# Side-chain replacements in an antibody Fv directed at a Francisella helix-turn-helix protein

A helix-borne tryptophan was the most distinctive residue of the site examined on this Francisella helix-turn-helix domain-containing protein. All structures and binding changes described here came from computation, and none was measured experimentally.

Target sequence: MKSKTQMILEHLQRGDTLSTWEAIQLYKSTRLPAVVKVLSNRGYQIENISPSKNRFGVYRLIKSKNNQTQH

Starting Fv: VH: QVQLQQSGPGLVKPSQTLSLTCAISGDSISSVGTDWNWIRQSPSRGLEWLGRIRLFFFWTNDYALSVKSRITINPDTSKNQFSLQLNSVTPEDTAVYYCARHQKSLEGYYYIWGQGTLVTVSS VL: DIQMTQSPSSLSASVGDRVTITCRASQTVSFFLAWYQQKPGKAPKLLIYASDKLQSGVPSRFSGSGSGTDFTLTISSLQPEDFATYYCQQNYTGYTFGQGTKVEIK

Modelled complex:
Amino acid sequence: MKSKTQMILEHLQRGDTLSTWEAIQLYKSTRLPAVVKVLSNRGYQIENISPSKNRFGVYRLIKSKNNQTQH
Amino acid sequence: QVQLQQSGPGLVKPSQTLSLTCAISGDSISSVGTDWNWIRQSPSRGLEWLGRIRLFFFWTNDYALSVKSRITINPDTSKNQFSLQLNSVTPEDTAVYYCARHQKSLEGYYYIWGQGTLVTVSS
Amino acid sequence: DIQMTQSPSSLSASVGDRVTITCRASQTVSFFLAWYQQKPGKAPKLLIYASDKLQSGVPSRFSGSGSGTDFTLTISSLQPEDFATYYCQQNYTGYTFGQGTKVEIK
């Protein structure tokens, strides 16, 4: 069974954006910023491109998978 | 099966507003992880992305810089449609206009296009 | 505003040939690059997304590669149904298309 973190990583690796609201609806993940933090600590470069960062996040992966950062 | 059906006039006079509608069947316009786009194609300019709307909790618009001052894209959730309005048209806006759907998913994503509408801007 | 330049603008090829089309962005678009096929009178059809990911239902003879500014679409063995015009599109910001590459029968 894939974790929510893995499903979110695979979403971002397709080149799609993911909002906080979409993560709840698509993956039942209520803590997208925490998942992004975990992925960032693993070396993935993820930016928040939200037009209203204080209201919700919208994330995308800046680079495709980086084999040097797999943990 | 998701389908996009376009409607709107094929002839518009210069300085007027070009208006097109894209009707959605087989999916909801409010479907999570879906972007609703307008794209046009002309011999002189090729393919041009004009803009999109998407639901990030609120409806959010992104417009191409070349048309940002003249374009509006709106959802109509009650009719399951979205629209394009392009103000102050000139003959350079003559093109085939497409609506297009992009959906996020774990199986990859789909890009579904309407049938295309030729809009001629002429006196 | 990111300009996308395709090379070549057109090419002639025979069935069975390996065909390579390139796309260069005026500034980095990371991996946010798609390839489309278009036949006359039809809407474009998505072939490749995220630089190198094959869209469902697209034959495996199509492949994409590249990141940053330089991208390639390859058709490993050209088939009769592959004679069409091909477009790249960046999805990073402003979402612009290349000018197209027409693939014609030799």

Binder residues are prefixed HC (heavy chain) or LC (light chain), and unprefixed residues belong to the target. Numbering runs sequentially along each chain. Each round was compared with the parent sequence, the best design up to that point.

Initially, HC CDR-H1 and CDR-H2 gathered around the tryptophan, W21, while CDR-H3 met R14, D16 and T17. The LC covered R14, G15 and the stretch from R60 to S64.

## HC F58->W and LC A50->L

The variant with HC F58->W and LC A50->L behaved as a severely compromised binder in the prediction and was discarded. HC F58 (CDR-H2) had rested on target F56, and LC A50 (CDR-L2) on R14. Both replacements added bulk, possibly too much, but no reliable complex emerged to show this.

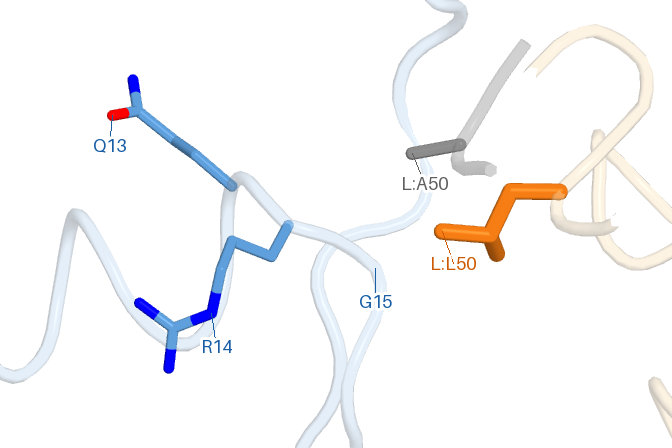
Close-up of LC A50->L with target Q13, R14 and G15, showing the old side chain in gray, the new one in orange and the target in blue. Dashes in these pictures mark polar contacts in a single prediction; some don't hold up in repeat predictions, and the text doesn't count them.

## HC G33->L and HC R54->S

With HC G33->L and HC R54->S in place, predicted binding weakened, and the parent sequence stood. The leucine, in CDR-H1, packed against E22 and L26, while the serine gave up a marginal contact with T17. Despite some gains elsewhere, HC V32, HC L55 and HC F56 lost packing on Q25, W21 and E22, respectively, suggesting that the leucine displaced its neighbours.

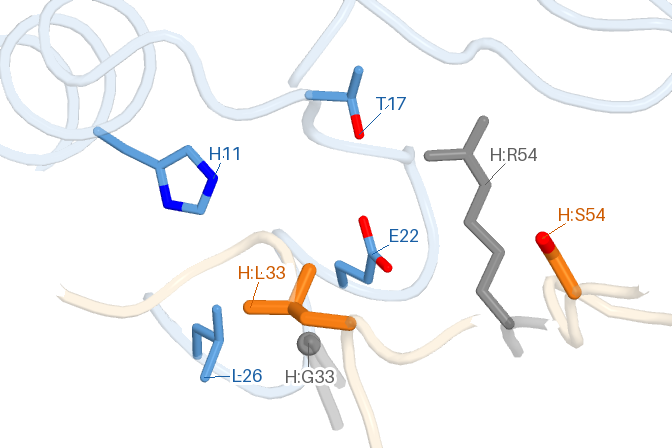
HC G33->L and HC R54->S with target H11, T17, E22 and L26.

## HC V32->P, HC K104->S and HC L106->P

The HC V32->P, HC K104->S and HC L106->P variant was predicted to associate more readily and became the parent sequence. HC P32 kept W21, Q25 and L26 but released E22, and HC P106 still met Y27. In CDR-H3, HC K104 had hydrogen-bonded to T17 and formed a salt bridge with E22. The shorter serine bonded to R14 and D16 instead, while HC R54 took over the lysine's polar partners. This exchange may have helped, as may loop stiffening by the prolines.

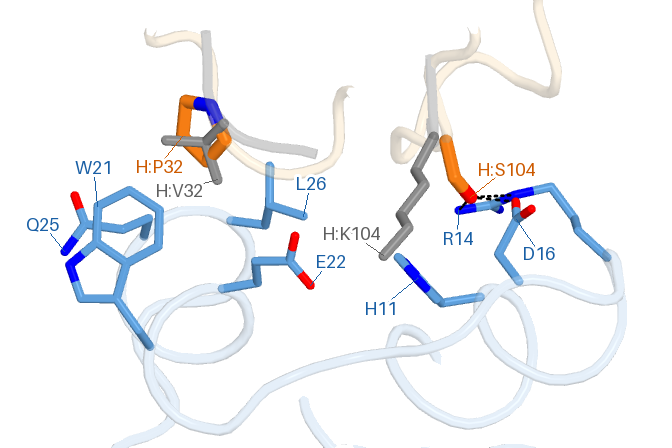
HC K104->S and HC V32->P with target H11, R14, D16, W21, E22, Q25 and L26.

## HC P106->V and LC F32->P

The HC P106->V and LC F32->P variant was dropped, its predicted binding being far poorer. No dependable pose was obtained. HC P106 had touched Y27, and LC F32 had lain against G15 and R60. Proline restricts the backbone and may have distorted CDR-L1.

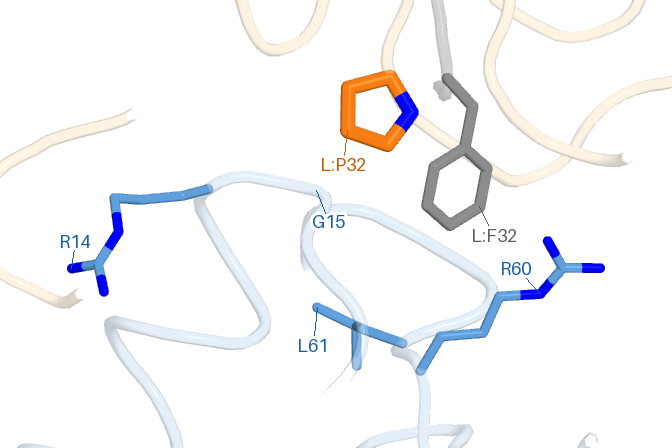
LC F32->P overlaid on the parent pose, with target R14, G15, R60 and L61.

## HC F56->L and HC F57->P

The variant with HC F56->L and HC F57->P was modelled as an improved binder and was carried forward. The leucine kept S19, E22 and target F56, gave up V58, and added a backbone hydrogen bond to S19. The proline packed on both W21 and target F56. Smaller nonpolar residues plausibly seated CDR-H2 better, even though HC R54 lost its bonds to E22 and the T17 backbone.

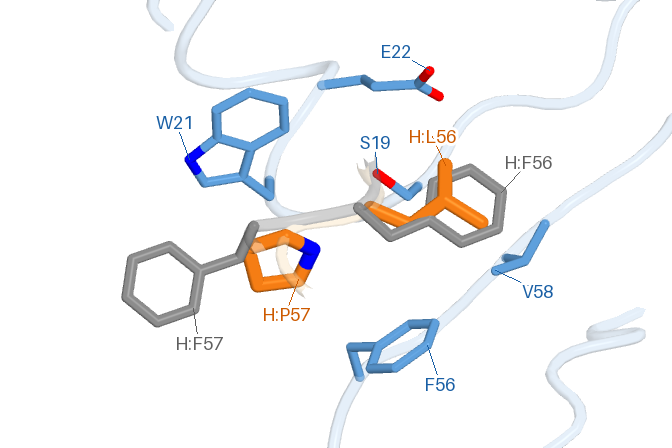
HC F56->L and HC F57->P with target S19, W21, E22, F56 and V58.

## HC L55->S, HC Y109->W and LC Y49->S

With HC L55->S, HC Y109->W and LC Y49->S, computed binding fell sharply, and the variant was rejected. HC S55 only grazed W21, and LC S49, in the framework, no longer packed on R14. The tryptophan in CDR-H3 made as little contact as the tyrosine had. Lost packing probably outweighed the recovery of HC R54's bonds.

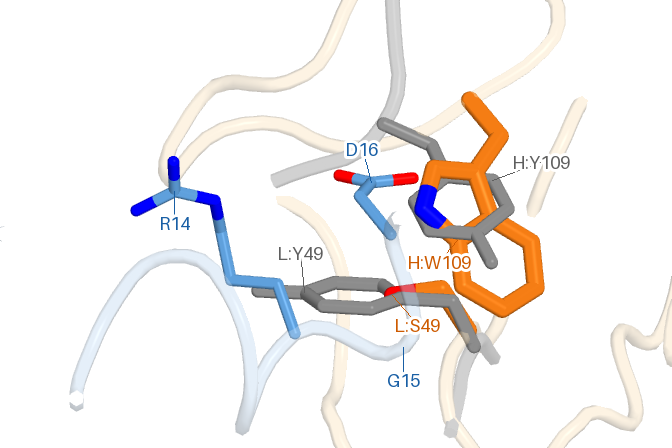
HC Y109->W and LC Y49->S with target R14, G15 and D16.

## HC S105->D, LC A50->Q and LC Y92->Q

The HC S105->D, LC A50->Q and LC Y92->Q variant was expected to associate less readily and was not kept. Despite its complementary charge, HC D105 barely reached R14 and lacked the serine's backbone hydrogen bond. LC Q92 (CDR-L3) kept a backbone bond to R60 but not the tyrosine's packing. LC Q50 gained a bond to the Q13 backbone, while LC Y49 and LC F31 lost contacts.

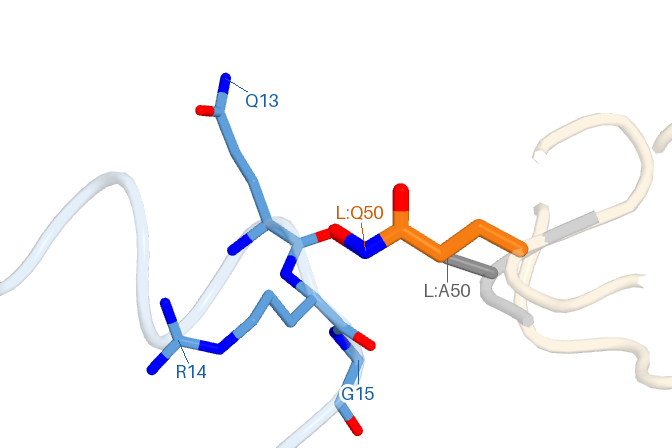
LC A50->Q with target Q13, R14 and G15.

## HC L55->H, HC H102->S and HC S105->Y

The HC L55->H, HC H102->S and HC S105->Y variant was set aside as a much weaker predicted binder. The original residues had packed on W21, hydrogen-bonded to D16 and made a backbone bond to R14, respectively. Without a credible pose, the loss could not be assigned among them.

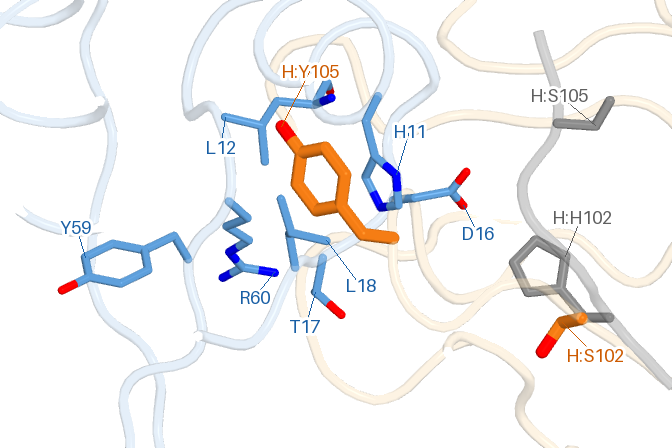
HC S105->Y and HC H102->S overlaid on the parent pose, with target H11, L12, D16, T17, L18, Y59 and R60.

## HC P57->I and HC G108->E

The variant with HC P57->I and HC G108->E behaved as a compromised binder in the model and was discarded. Isoleucine preserved the packing on W21 and target F56, but adjacent HC L56 lost its backbone bond and its packing on S19 and E22. The glutamate found no steady partner, although the glycine had bordered R14.

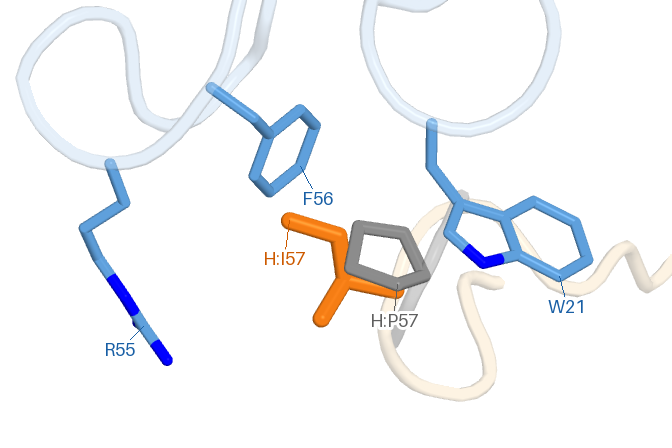
HC P57->I with target W21, R55 and F56.

## HC P57->I and LC Y92->L

With HC P57->I and LC Y92->L, predicted binding also declined, leaving the parent sequence unchanged. LC L92 kept the backbone bond to R60 without packing on it. HC L56 suffered the same losses as in the preceding round, which suggested that HC P57 held its neighbour in position.

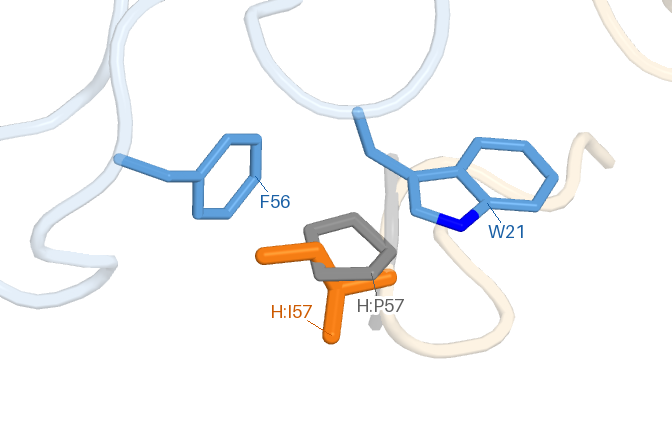
HC P57->I with target W21 and F56.

## HC R54->D, LC S30->V and LC Y92->K

The HC R54->D, LC S30->V and LC Y92->K variant was predicted to associate far less readily and was rejected. Its pose was uncertain. The replacements removed side chains that had bonded to T17, bonded to the I62 backbone and packed on R60, respectively. Aspartate near E22 and lysine near R60 may also have introduced repulsion.

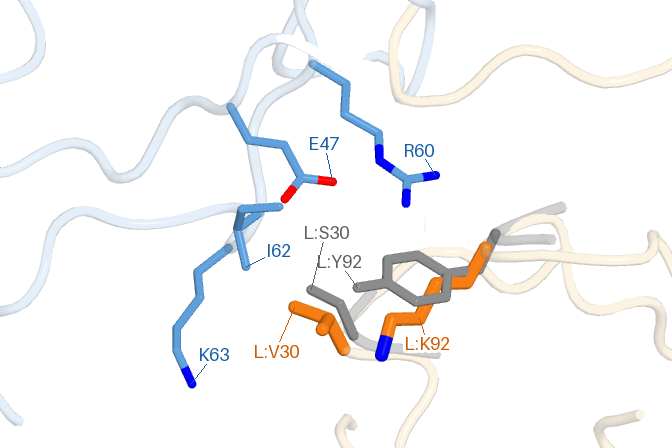
LC Y92->K and LC S30->V overlaid on the parent pose, with target E47, R60, I62 and K63.

## HC Y109->R and LC F32->L

The HC Y109->R and LC F32->L variant was retained as the new parent sequence, with stronger predicted binding. Where the tyrosine had only brushed the target, arginine packed on R14 and D16 and formed a salt bridge with D16. LC L32 kept G15 but released R60 and L61. Charge pairing was a plausible source of the gain, though neither replacement was tested alone.

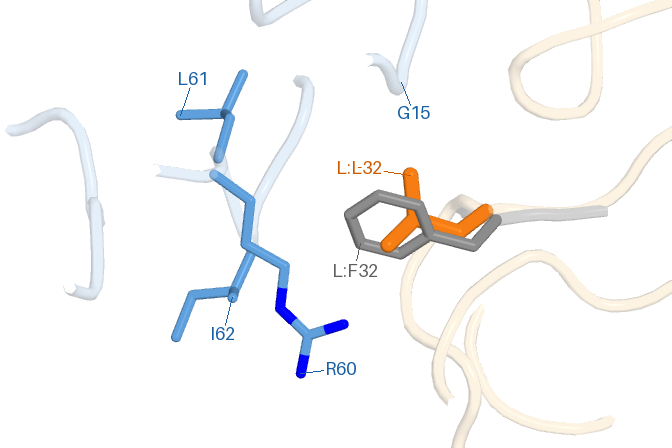
LC F32->L with target G15, R60, L61 and I62.

## HC F58->Y and HC S104->R

The variant with HC F58->Y and HC S104->R was modelled as a greatly compromised binder and was dropped. No trustworthy complex was found. HC F58 had packed on R55 and target F56, and HC S104 had bonded to R14 and D16. A long cation there may have clashed with nearby HC R54 and HC R109.

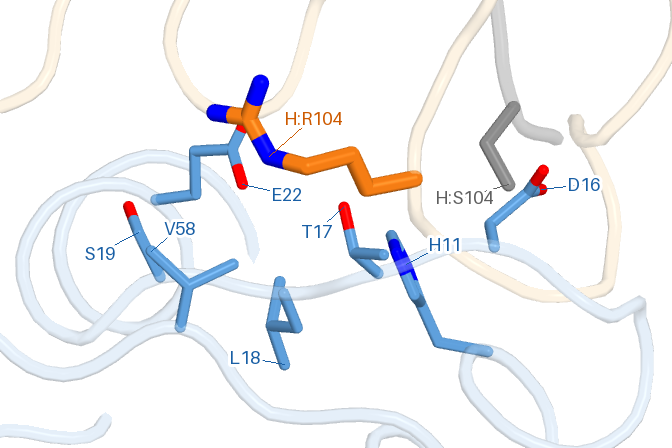
HC S104->R overlaid on the parent pose, with target H11, D16, T17, L18, S19, E22 and V58.

## HC L56->Y and HC F58->A

With HC L56->Y and HC F58->A, predicted binding was much worse, and the parent sequence stood. The binder could not be placed reliably. Tyrosine may have crowded the leucine's seat by S19, while alanine removed the ring that had met R55 and target F56.

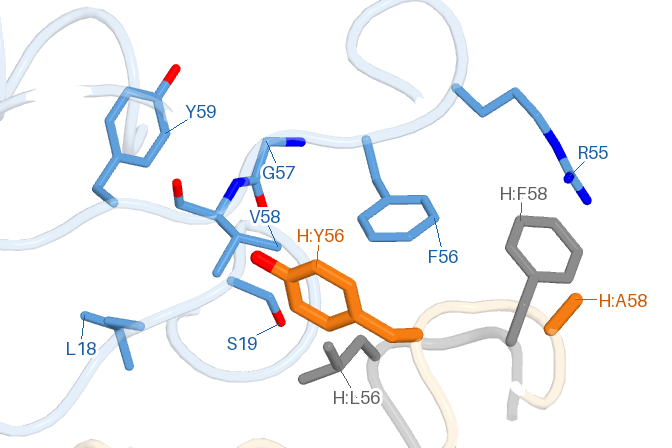
HC L56->Y and HC F58->A overlaid on the parent pose, with target L18, S19, R55, F56, G57, V58 and Y59.

## HC S105->G, HC P106->R and HC R109->S

The HC S105->G, HC P106->R and HC R109->S variant was predicted to associate about as readily as the parent sequence and was not adopted. Glycine preserved the backbone bond to R14. HC S109 lost the D16 salt bridge, but HC R106 packed on M7 and Y27 and bonded to the L26 backbone, where proline had only grazed R14. These effects may have cancelled.

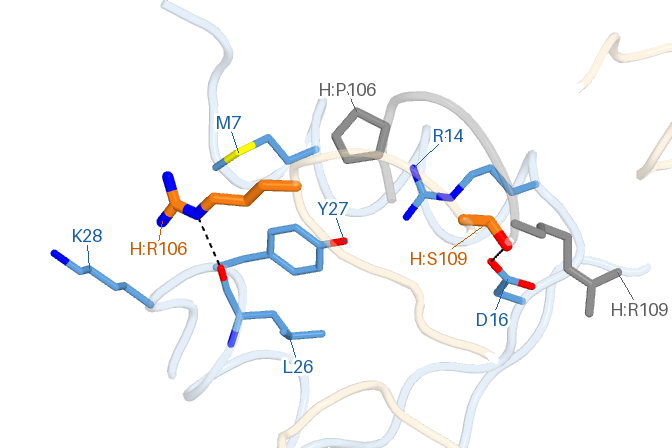
HC R109->S and HC P106->R with target M7, R14, D16, L26, Y27 and K28.

## HC H102->S, LC Y49->R and LC A50->F

The HC H102->S, LC Y49->R and LC A50->F variant was discarded after a large drop in predicted binding. The pose shifted, and none of the new residues held a steady contact, forfeiting the histidine's bond to D16 and both LC contacts with R14. Added positive charge and bulk beside R14 may have pushed the Fv aside.

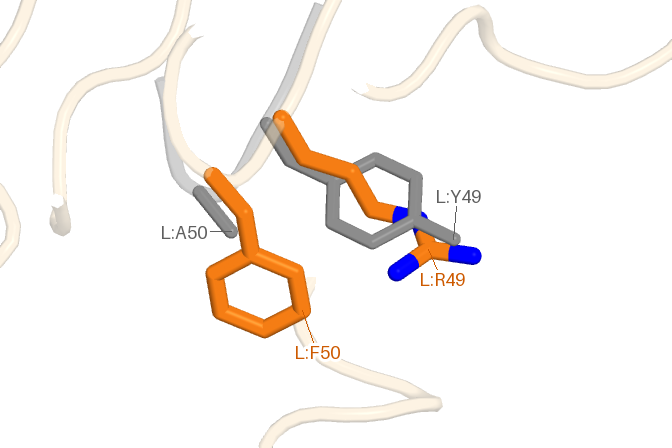
LC A50->F and LC Y49->R, with the parent laid onto the variant's pose and no target residue near enough to draw.

## HC S105->T and HC P106->V

The variant with HC S105->T and HC P106->V behaved as an equivalent binder in the prediction, so the parent sequence remained. Threonine kept the backbone bond to R14, and valine was as peripheral as proline. This tolerance pointed to LC F32->P as the likelier cause of the earlier loss involving HC P106->V, although the parent sequences differed.

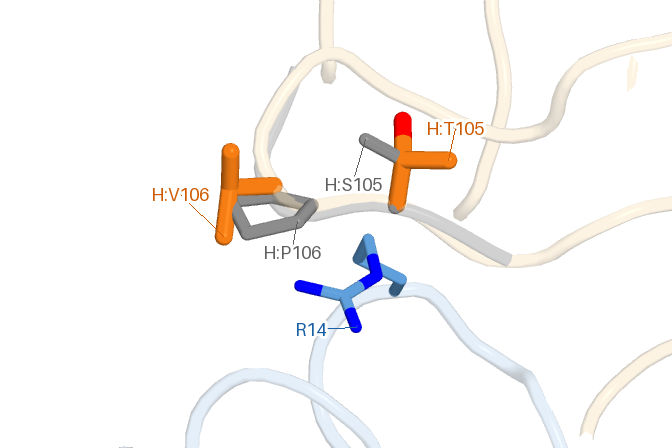
HC S105->T and HC P106->V with target R14.

## The resulting design and the target's preferences

The best design carried HC V32->P, HC F56->L, HC F57->P, HC K104->S, HC L106->P, HC Y109->R and LC F32->L. It had a confidently modelled interface and was predicted to bind far better than the starting Fv.

Final Fv: VH: QVQLQQSGPGLVKPSQTLSLTCAISGDSISSPGTDWNWIRQSPSRGLEWLGRIRLLPFWTNDYALSVKSRITINPDTSKNQFSLQLNSVTPEDTAVYYCARHQSSPEGRYYIWGQGTLVTVSS VL: DIQMTQSPSSLSASVGDRVTITCRASQTVSFLLAWYQQKPGKAPKLLIYASDKLQSGVPSRFSGSGSGTDFTLTISSLQPEDFATYYCQQNYTGYTFGQGTKVEIK

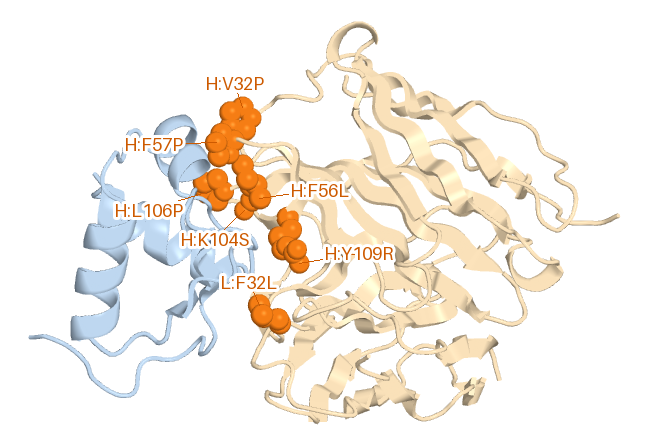
The whole final complex, with the target pale blue, the binder pale orange and side chains differing from the start as orange spheres.

Because replacements always came in groups, individual preferences remained inferences. Around W21 and target F56, the predictions favored compact nonpolar residues at HC P32, HC L55, HC L56 and HC P57, flanked by the ring of HC F58. The polar stretch from R14 to T17 suited hydrogen bonding from HC R54, HC H102 and a small HC S104, with HC R109 pairing its charge with D16. HC position 105 kept its backbone bond with serine, glycine or threonine, and HC position 106 was permissive.

On the LC, the predictions favored aromatic packing by LC Y49 on R14, LC Y92 on R60 and LC F31 on G15 and L61 to S64, alongside a small LC A50 and a hydrogen-bonding LC S30. They disfavored variants that enlarged LC A50, replaced HC F58 or HC P57, put proline at LC position 32, or placed like charges beside R14, R60 or E22.